# Mutating a minibinder against a Carnobacterium helix-turn-helix protein

The target was a helix-turn-helix domain-containing protein from Carnobacterium.

Target sequence: MQQVAEWKTVKEVAAHFKVSTKTIYRWTNDRNNPLPNDRKDSIIRIDLIEADNWFKNKSLAGGKVNK

Starting binder sequence: MSKKEIIKILKELKKITDKQINAMDKIMDIHESVSKKILNILRKLAKKKGSKEAFKEVKKVERIFDKQEEALGRILSKLFDREYKLEELLKAQ

Co-folded model of the target and the binder:
Amino acid sequence: MQQVAEWKTVKEVAAHFKVSTKTIYRWTNDRNNPLPNDRKDSIIRIDLIEADNWFKNKSLAGGKVNK
Amino acid sequence: MSKKEIIKILKELKKITDKQINAMDKIMDIHESVSKKILNILRKLAKKKGSKEAFKEVKKVERIFDKQEEALGRILSKLFDREYKLEELLKAQ
């Protein structure tokens, strides 16, 4: 069964990962491994399922999560 | 205008943009810290009062802080986007 995307605000994603909204803005703008996002007119929406997968891949690479 | 002059201008613009990003970063840190402190105080006061109306007022303040954070975040995102565009232009030189 295909899951429907769970579009979340930056604040909601920050609460989910227990980081600041500033960190989420930095993650979405990371040049090497950006947090996947959809941006319309400077409004950012993030699919929480895709964000969780992104975060898992970042952790599996053995690096520390950057601010 | 020469390629060297274009590169010099683009590098200076990127430097200014990076300074603006750092300033916004500090502003967002301060806003977050102050918002959390104020909300913690207001939630304790609302709990002591035990009234539905007191909790509603705390929620109003929280929404104001959220709107302010969103406005700051939009500015920060525009600065990141500009930084990226400047880096792409520099790579194209």

All structures and effects on binding described here were computed rather than measured, with each verdict resting on how a structure prediction model rated the interface.

## Variant 1

Mutating binder Tyr84 to Asp, in helix 2, ranked lower than the starting design. The tyrosine had rested against target Arg31. Aspartate could in principle pair with that arginine, but the variant could not be placed reliably on the target, suggesting that a short acid was a poor substitute for the ring.

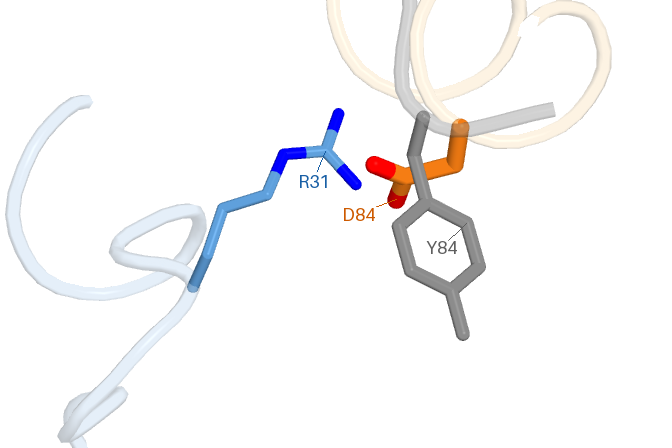
Binder Tyr84 (gray) to Asp (orange) beside target Arg31 (blue), with the variant laid onto the earlier design's pose. These views use one predicted model apiece and draw its polar contacts as dashes; some don't hold up in repeat predictions, and the text doesn't count them.

## Variant 2

Binder Asp66 to Ser and Glu69 to Arg together came out behind the starting design in the prediction. Asp66 had formed a salt bridge with target Lys11, and Glu69 a hydrogen bond with target Thr21. No dependable binding mode emerged. Removing two acids and adding a positive charge near a lysine may have spoiled the charge match.

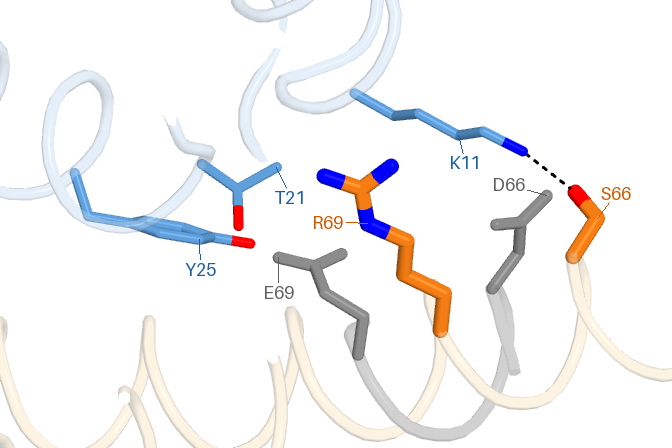
Binder Glu69 to Arg and Asp66 to Ser, with target Lys11, Thr21 and Tyr25.

## Variant 3

Pairing binder Asp66 to Ser with Ser77 to Phe was predicted to impair binding. The first mutation again removed an acid facing target Lys11. The second put a bulky ring where serine had only grazed target Tyr25, Arg39 and Ile44. The modelled complex was uncertain, and either change could have been responsible.

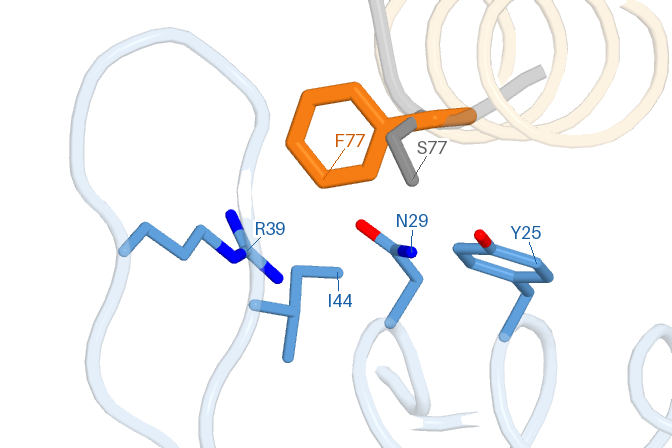
Binder Ser77 to Phe, with target Tyr25, Asn29, Arg39 and Ile44.

## Variant 4

With Asp29 to Glu in helix 1 and Gly73 to Ile in helix 2, the binder was inferior to the start by the score. Asp29 had made a salt bridge with target Lys22, while Gly73 had lightly brushed target Tyr25. A longer acid might have misaligned the bridge, or isoleucine might have crowded the tyrosine, but there was no trustworthy structure to test either idea.

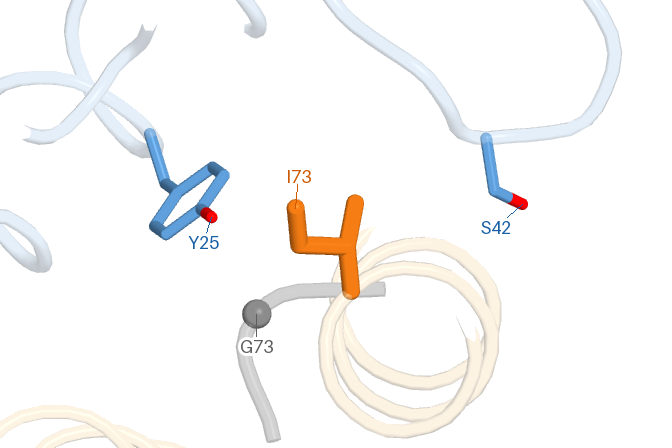
Binder Gly73 to Ile, with target Tyr25 and Ser42.

## Variant 5

Binder Glu62 to Asp plus Gly73 to Arg ranked below the starting design. The acid that had reached target Lys11 became shorter, a large side chain replaced the glycine near target Tyr25, and the binder's placement became uncertain. Both replacements of Gly73 were consistent with limited room there, although neither was tested alone.

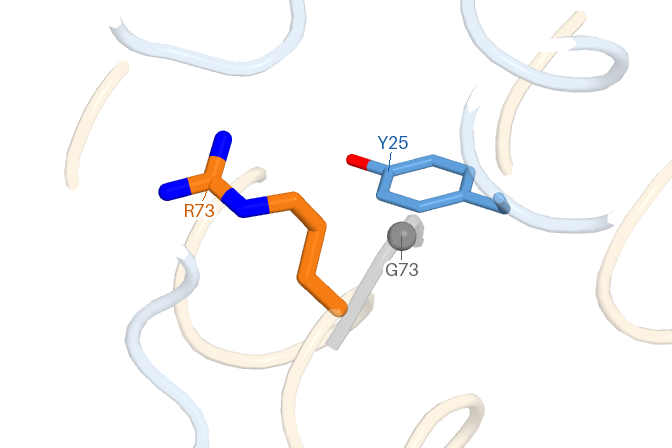
Binder Gly73 to Arg, with target Tyr25.

## Variant 6

On its own, binder Asp66 to Val came out behind, so the starting sequence remained the best design so far. Aspartate had lain against target Lys11 and paired with its charge, a pairing that nonpolar valine cannot offer. No reliable complex was predicted. This single mutation gave more direct reason to think the acid at position 66 was useful.

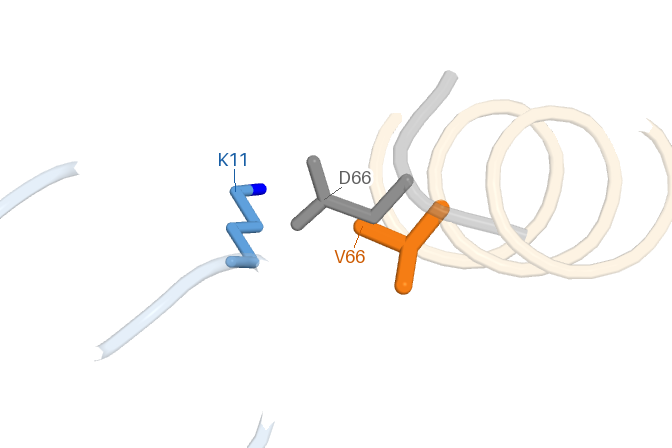
Binder Asp66 to Val, with target Lys11.

## Variant 7

Binder Leu76 to Tyr, in helix 2, was predicted to improve binding and was carried forward. Leucine had contacted only target Tyr25, whereas tyrosine lay against target Lys22, Tyr25 and Arg26. A broad aromatic ring probably suited this patch, since it can meet both another ring and the long stems of basic side chains. Elsewhere, binder Glu32 gained a hydrogen bond to the backbone of target Thr21.

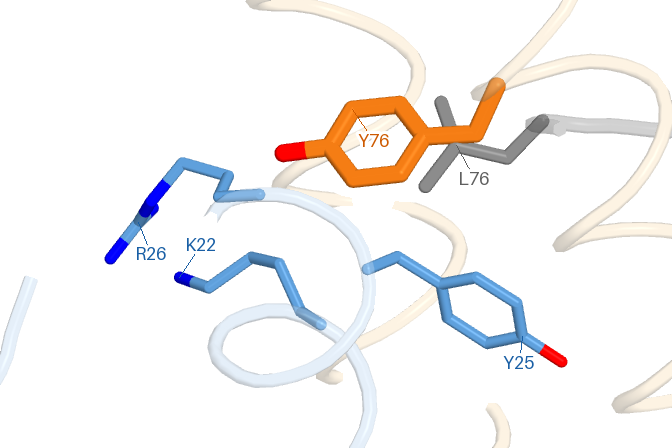
Binder Leu76 to Tyr, with target Lys22, Tyr25 and Arg26.

## Variant 8

Adding binder Ser77 to Asp and Glu88 to Asp gave a variant that ranked far higher than the best design so far, and both mutations were kept. Asp77 preserved the hydrogen bond that serine had by then made with target Asn29 and added a salt bridge to target Arg39. Asp88 formed a salt bridge with target Arg31, where the longer glutamate had found no lasting partner.

Binder Tyr84 also gained hydrogen bonds to the backbone of target Asn29 and Arg31, and binder Asn22 bonded to target Arg26. Some packing against target Ser20, Thr21 and Lys22 was lost. The new pairings with arginines plausibly outweighed that loss, though the share of each mutation was unknown.

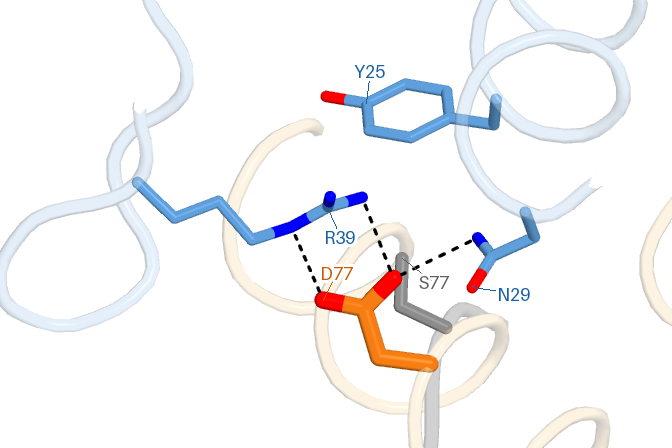
Binder Ser77 to Asp, with target Tyr25, Asn29 and Arg39.

## Variant 9

Binder Asn22 to His with Asp77 to Tyr was inferior by the score to the best design so far. His22 only skimmed target Arg26, losing the hydrogen bond. Tyr77 spread across target Tyr25, Thr28, Asn29, Arg39 and Ile44 and hydrogen bonded to Thr28, but gave up the salt bridge to Arg39 and the bond to Asn29. Wider contact apparently did not repay the lost polar interactions.

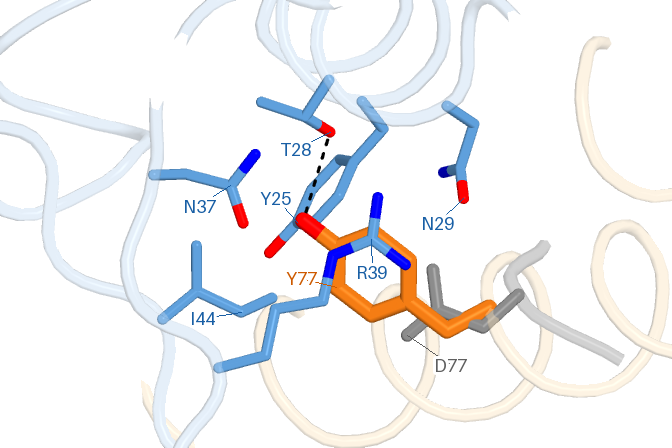
Binder Asp77 to Tyr, with target Tyr25, Thr28, Asn29, Arg39 and Ile44.

## Variant 10

Binder Glu69 to Met and Phe80 to Tyr left the ranking essentially unchanged and were not adopted. Glu69 had by this stage been hydrogen bonded to target Tyr25, whereas methionine made only glancing contact with that residue and target Thr21. Tyr80 stayed against target Asn29 but lacked phenylalanine's contact with target Arg26.

That arginine also lost its polar links to binder Asn22 and Asp25, while gaining contact with binder Tyr76. The contacts did not readily explain why these losses cost so little.

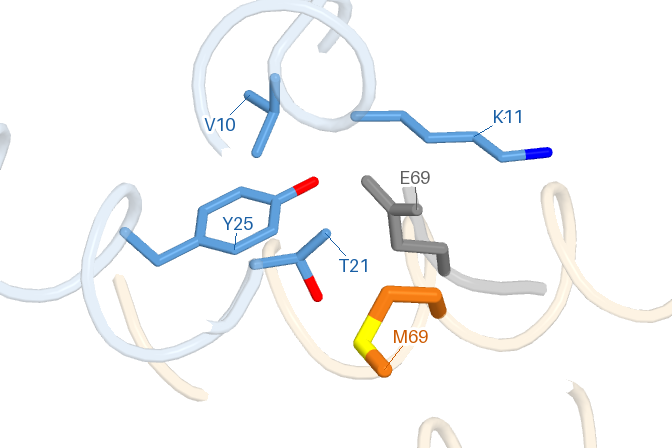
Binder Glu69 to Met, with target Val10, Lys11, Thr21 and Tyr25.

## Variant 11

The combination of binder Tyr76 to Lys and Phe80 to Tyr came out far behind in the prediction. Lys76 hydrogen bonded to the backbone of target Lys22 but no longer covered target Tyr25, and Tyr80 again met only target Asn29. Binder Asn22 lost its bond to target Arg26, and packing against target Thr21 passed from binder Glu32 to Glu69.

Since Tyr80 had been tolerated in variant 10, suspicion fell mainly on Lys76, which replaced a ring with a positive charge beside an already basic patch.

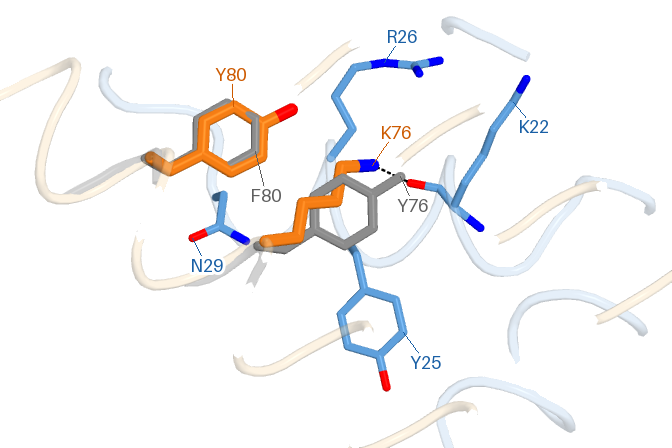
Binder Tyr76 to Lys and Phe80 to Tyr, with target Lys22, Tyr25, Arg26 and Asn29.

## Variant 12

Binder Tyr76 to Gln together with Tyr84 to Trp was predicted to impair binding severely, and no credible arrangement of the complex emerged. Glutamine removed the ring that had leaned on target Tyr25. Tryptophan is aromatic, but it is larger than tyrosine and lacks the hydroxyl that probably bonded to the backbone of target Asn29 and Arg31. Either loss, or both, could have mattered.

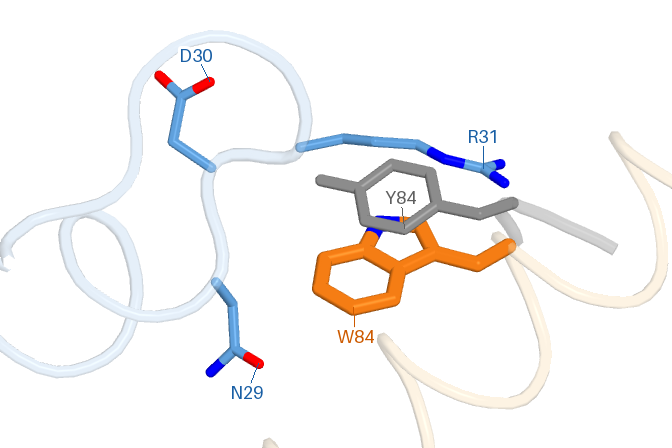
Binder Tyr84 to Trp, with target Asn29, Asp30 and Arg31.

## Variant 13

With Asp25 to Glu and Glu69 to Gln, the binder came out ahead in the prediction and became the best design so far. Glu25 stayed against target Lys22 but lost the salt bridge to target Arg26. Gln69 hydrogen bonded to target Thr21 in place of target Tyr25, a role that suits a neutral amide, which can both donate and accept.

Binder Glu32, Asp66 and Tyr76 gained packing against target Ser20, Lys11 and Arg26, respectively, while binder Asn22 and Phe80 let go of that arginine. The benefit may have come from a subtle resettling of the interface, as no single contact clearly explained it.

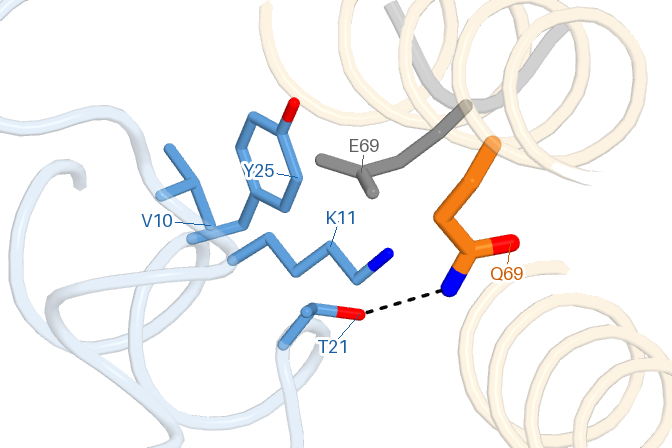
Binder Glu69 to Gln, with target Val10, Lys11, Thr21 and Tyr25.

## Variant 14

Binder Lys59 to Glu ranked about level with the best design so far and was not kept. Neither side chain made persistent contact with the target from this part of helix 2. Extra negative charge seemed to offer little without a partner in reach.

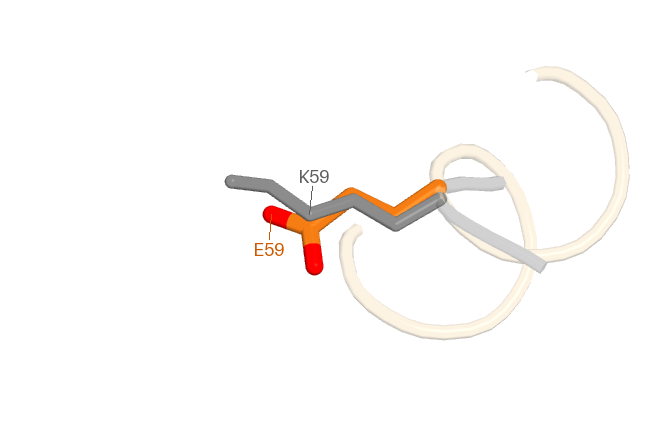
Binder Lys59 to Glu, with no target residue close enough to be drawn.

## Variant 15

Reverting binder Glu25 to Asp while mutating Asp77 to Phe ranked far lower than the best design so far. Asp25 recovered its salt bridge with target Arg26. Phe77 settled against target Tyr25, Arg39 and Ile44, but could neither pair with the charge of Arg39 nor hydrogen bond to target Asn29. Among other shifts, binder Gln69 switched its bond from target Thr21 to Tyr25.

The reversion may have contributed. Still, every variant with an aromatic residue at binder position 77 had fallen behind, always alongside another mutation, which suggested that this site preferred a small polar side chain.

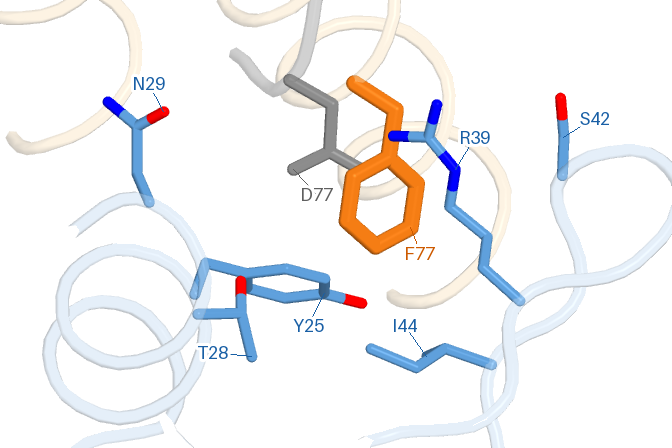
Binder Asp77 to Phe, with target Tyr25, Asn29, Arg39 and Ile44.

## Variant 16

Changing binder Lys56 to Arg made no appreciable difference to predicted binding, and lysine was retained. The swap preserved the positive charge at a helix 2 position where neither residue engaged the target consistently, so there was probably little to gain or lose.

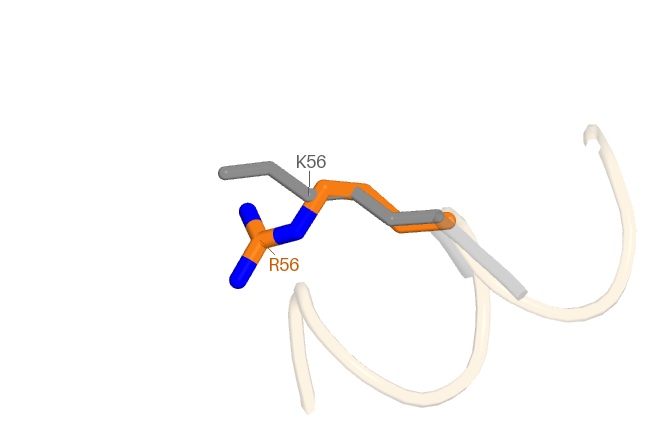
Binder Lys56 to Arg, with no target residue near enough to show.

## Variant 17

Binder Glu32 to Thr combined with Tyr84 to Ile was far inferior by the score. Glu32, in helix 1, had lain against target Ser20 and Thr21 and hydrogen bonded to both the backbone and side chain of the latter. The shorter threonine held no stable contact.

Ile84 lost tyrosine's backbone bonds to target Asn29 and Arg31 and touched target Arg26 instead, with the binder sitting differently on the target. Removing anchors from both helices probably allowed that shift.

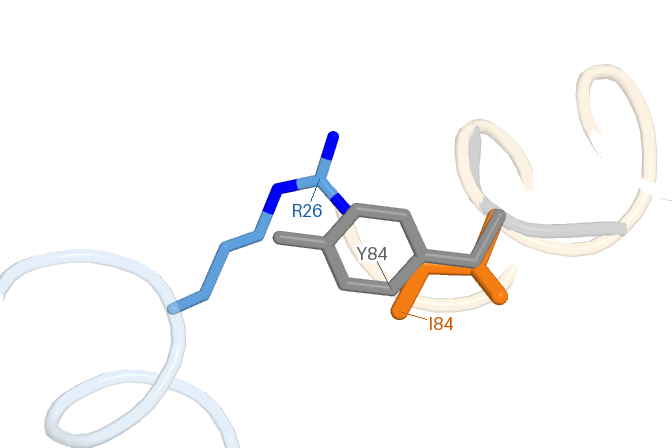
Binder Tyr84 to Ile near target Arg26, with the old binder laid onto the new pose.

## The resulting design

The best design overall was variant 13, which carried Asp25 to Glu, Glu69 to Gln, Leu76 to Tyr, Ser77 to Asp and Glu88 to Asp. It ranked far higher than the start, and its interface was predicted with confidence.

Final binder sequence: MSKKEIIKILKELKKITDKQINAMEKIMDIHESVSKKILNILRKLAKKKGSKEAFKEVKKVERIFDKQQEALGRIYDKLFDREYKLEDLLKAQ

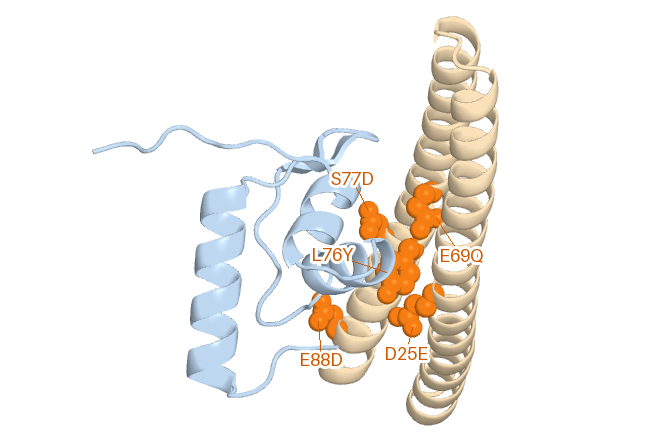
The whole final complex, with the target pale blue, the binder pale orange and the side chains that differ from the start as orange spheres.

## What this target wants from a binder

The predictions favored acids placed within reach of the target's basic residues. Binder Asp29 paired with target Lys22, binder Glu62 and Asp66 with target Lys11, binder Asp77 with target Arg39, and binder Glu87 and Asp88 with target Arg31.

They also favored tyrosine at binder position 76, against target Tyr25 and Arg26, and at position 84, where it combined packing against target Arg31 with backbone hydrogen bonds. Binder Glu32 and Gln69 supplied polar partners for target Thr21, although position 69 did not appear to need a charge. Binder Glu25 and Met28 added packing against target Lys22, as did binder Phe80 against target Asn29.

The predictions argued against removing the acid at binder position 66 or the tyrosine at 84. On the less direct evidence of paired mutations, they also disfavored bulky residues at 73, aromatic rings at 77, flexible polar residues at 76 and a short side chain at 32. Mutations outside the contact surface, at 56 and 59, brought no predicted gain.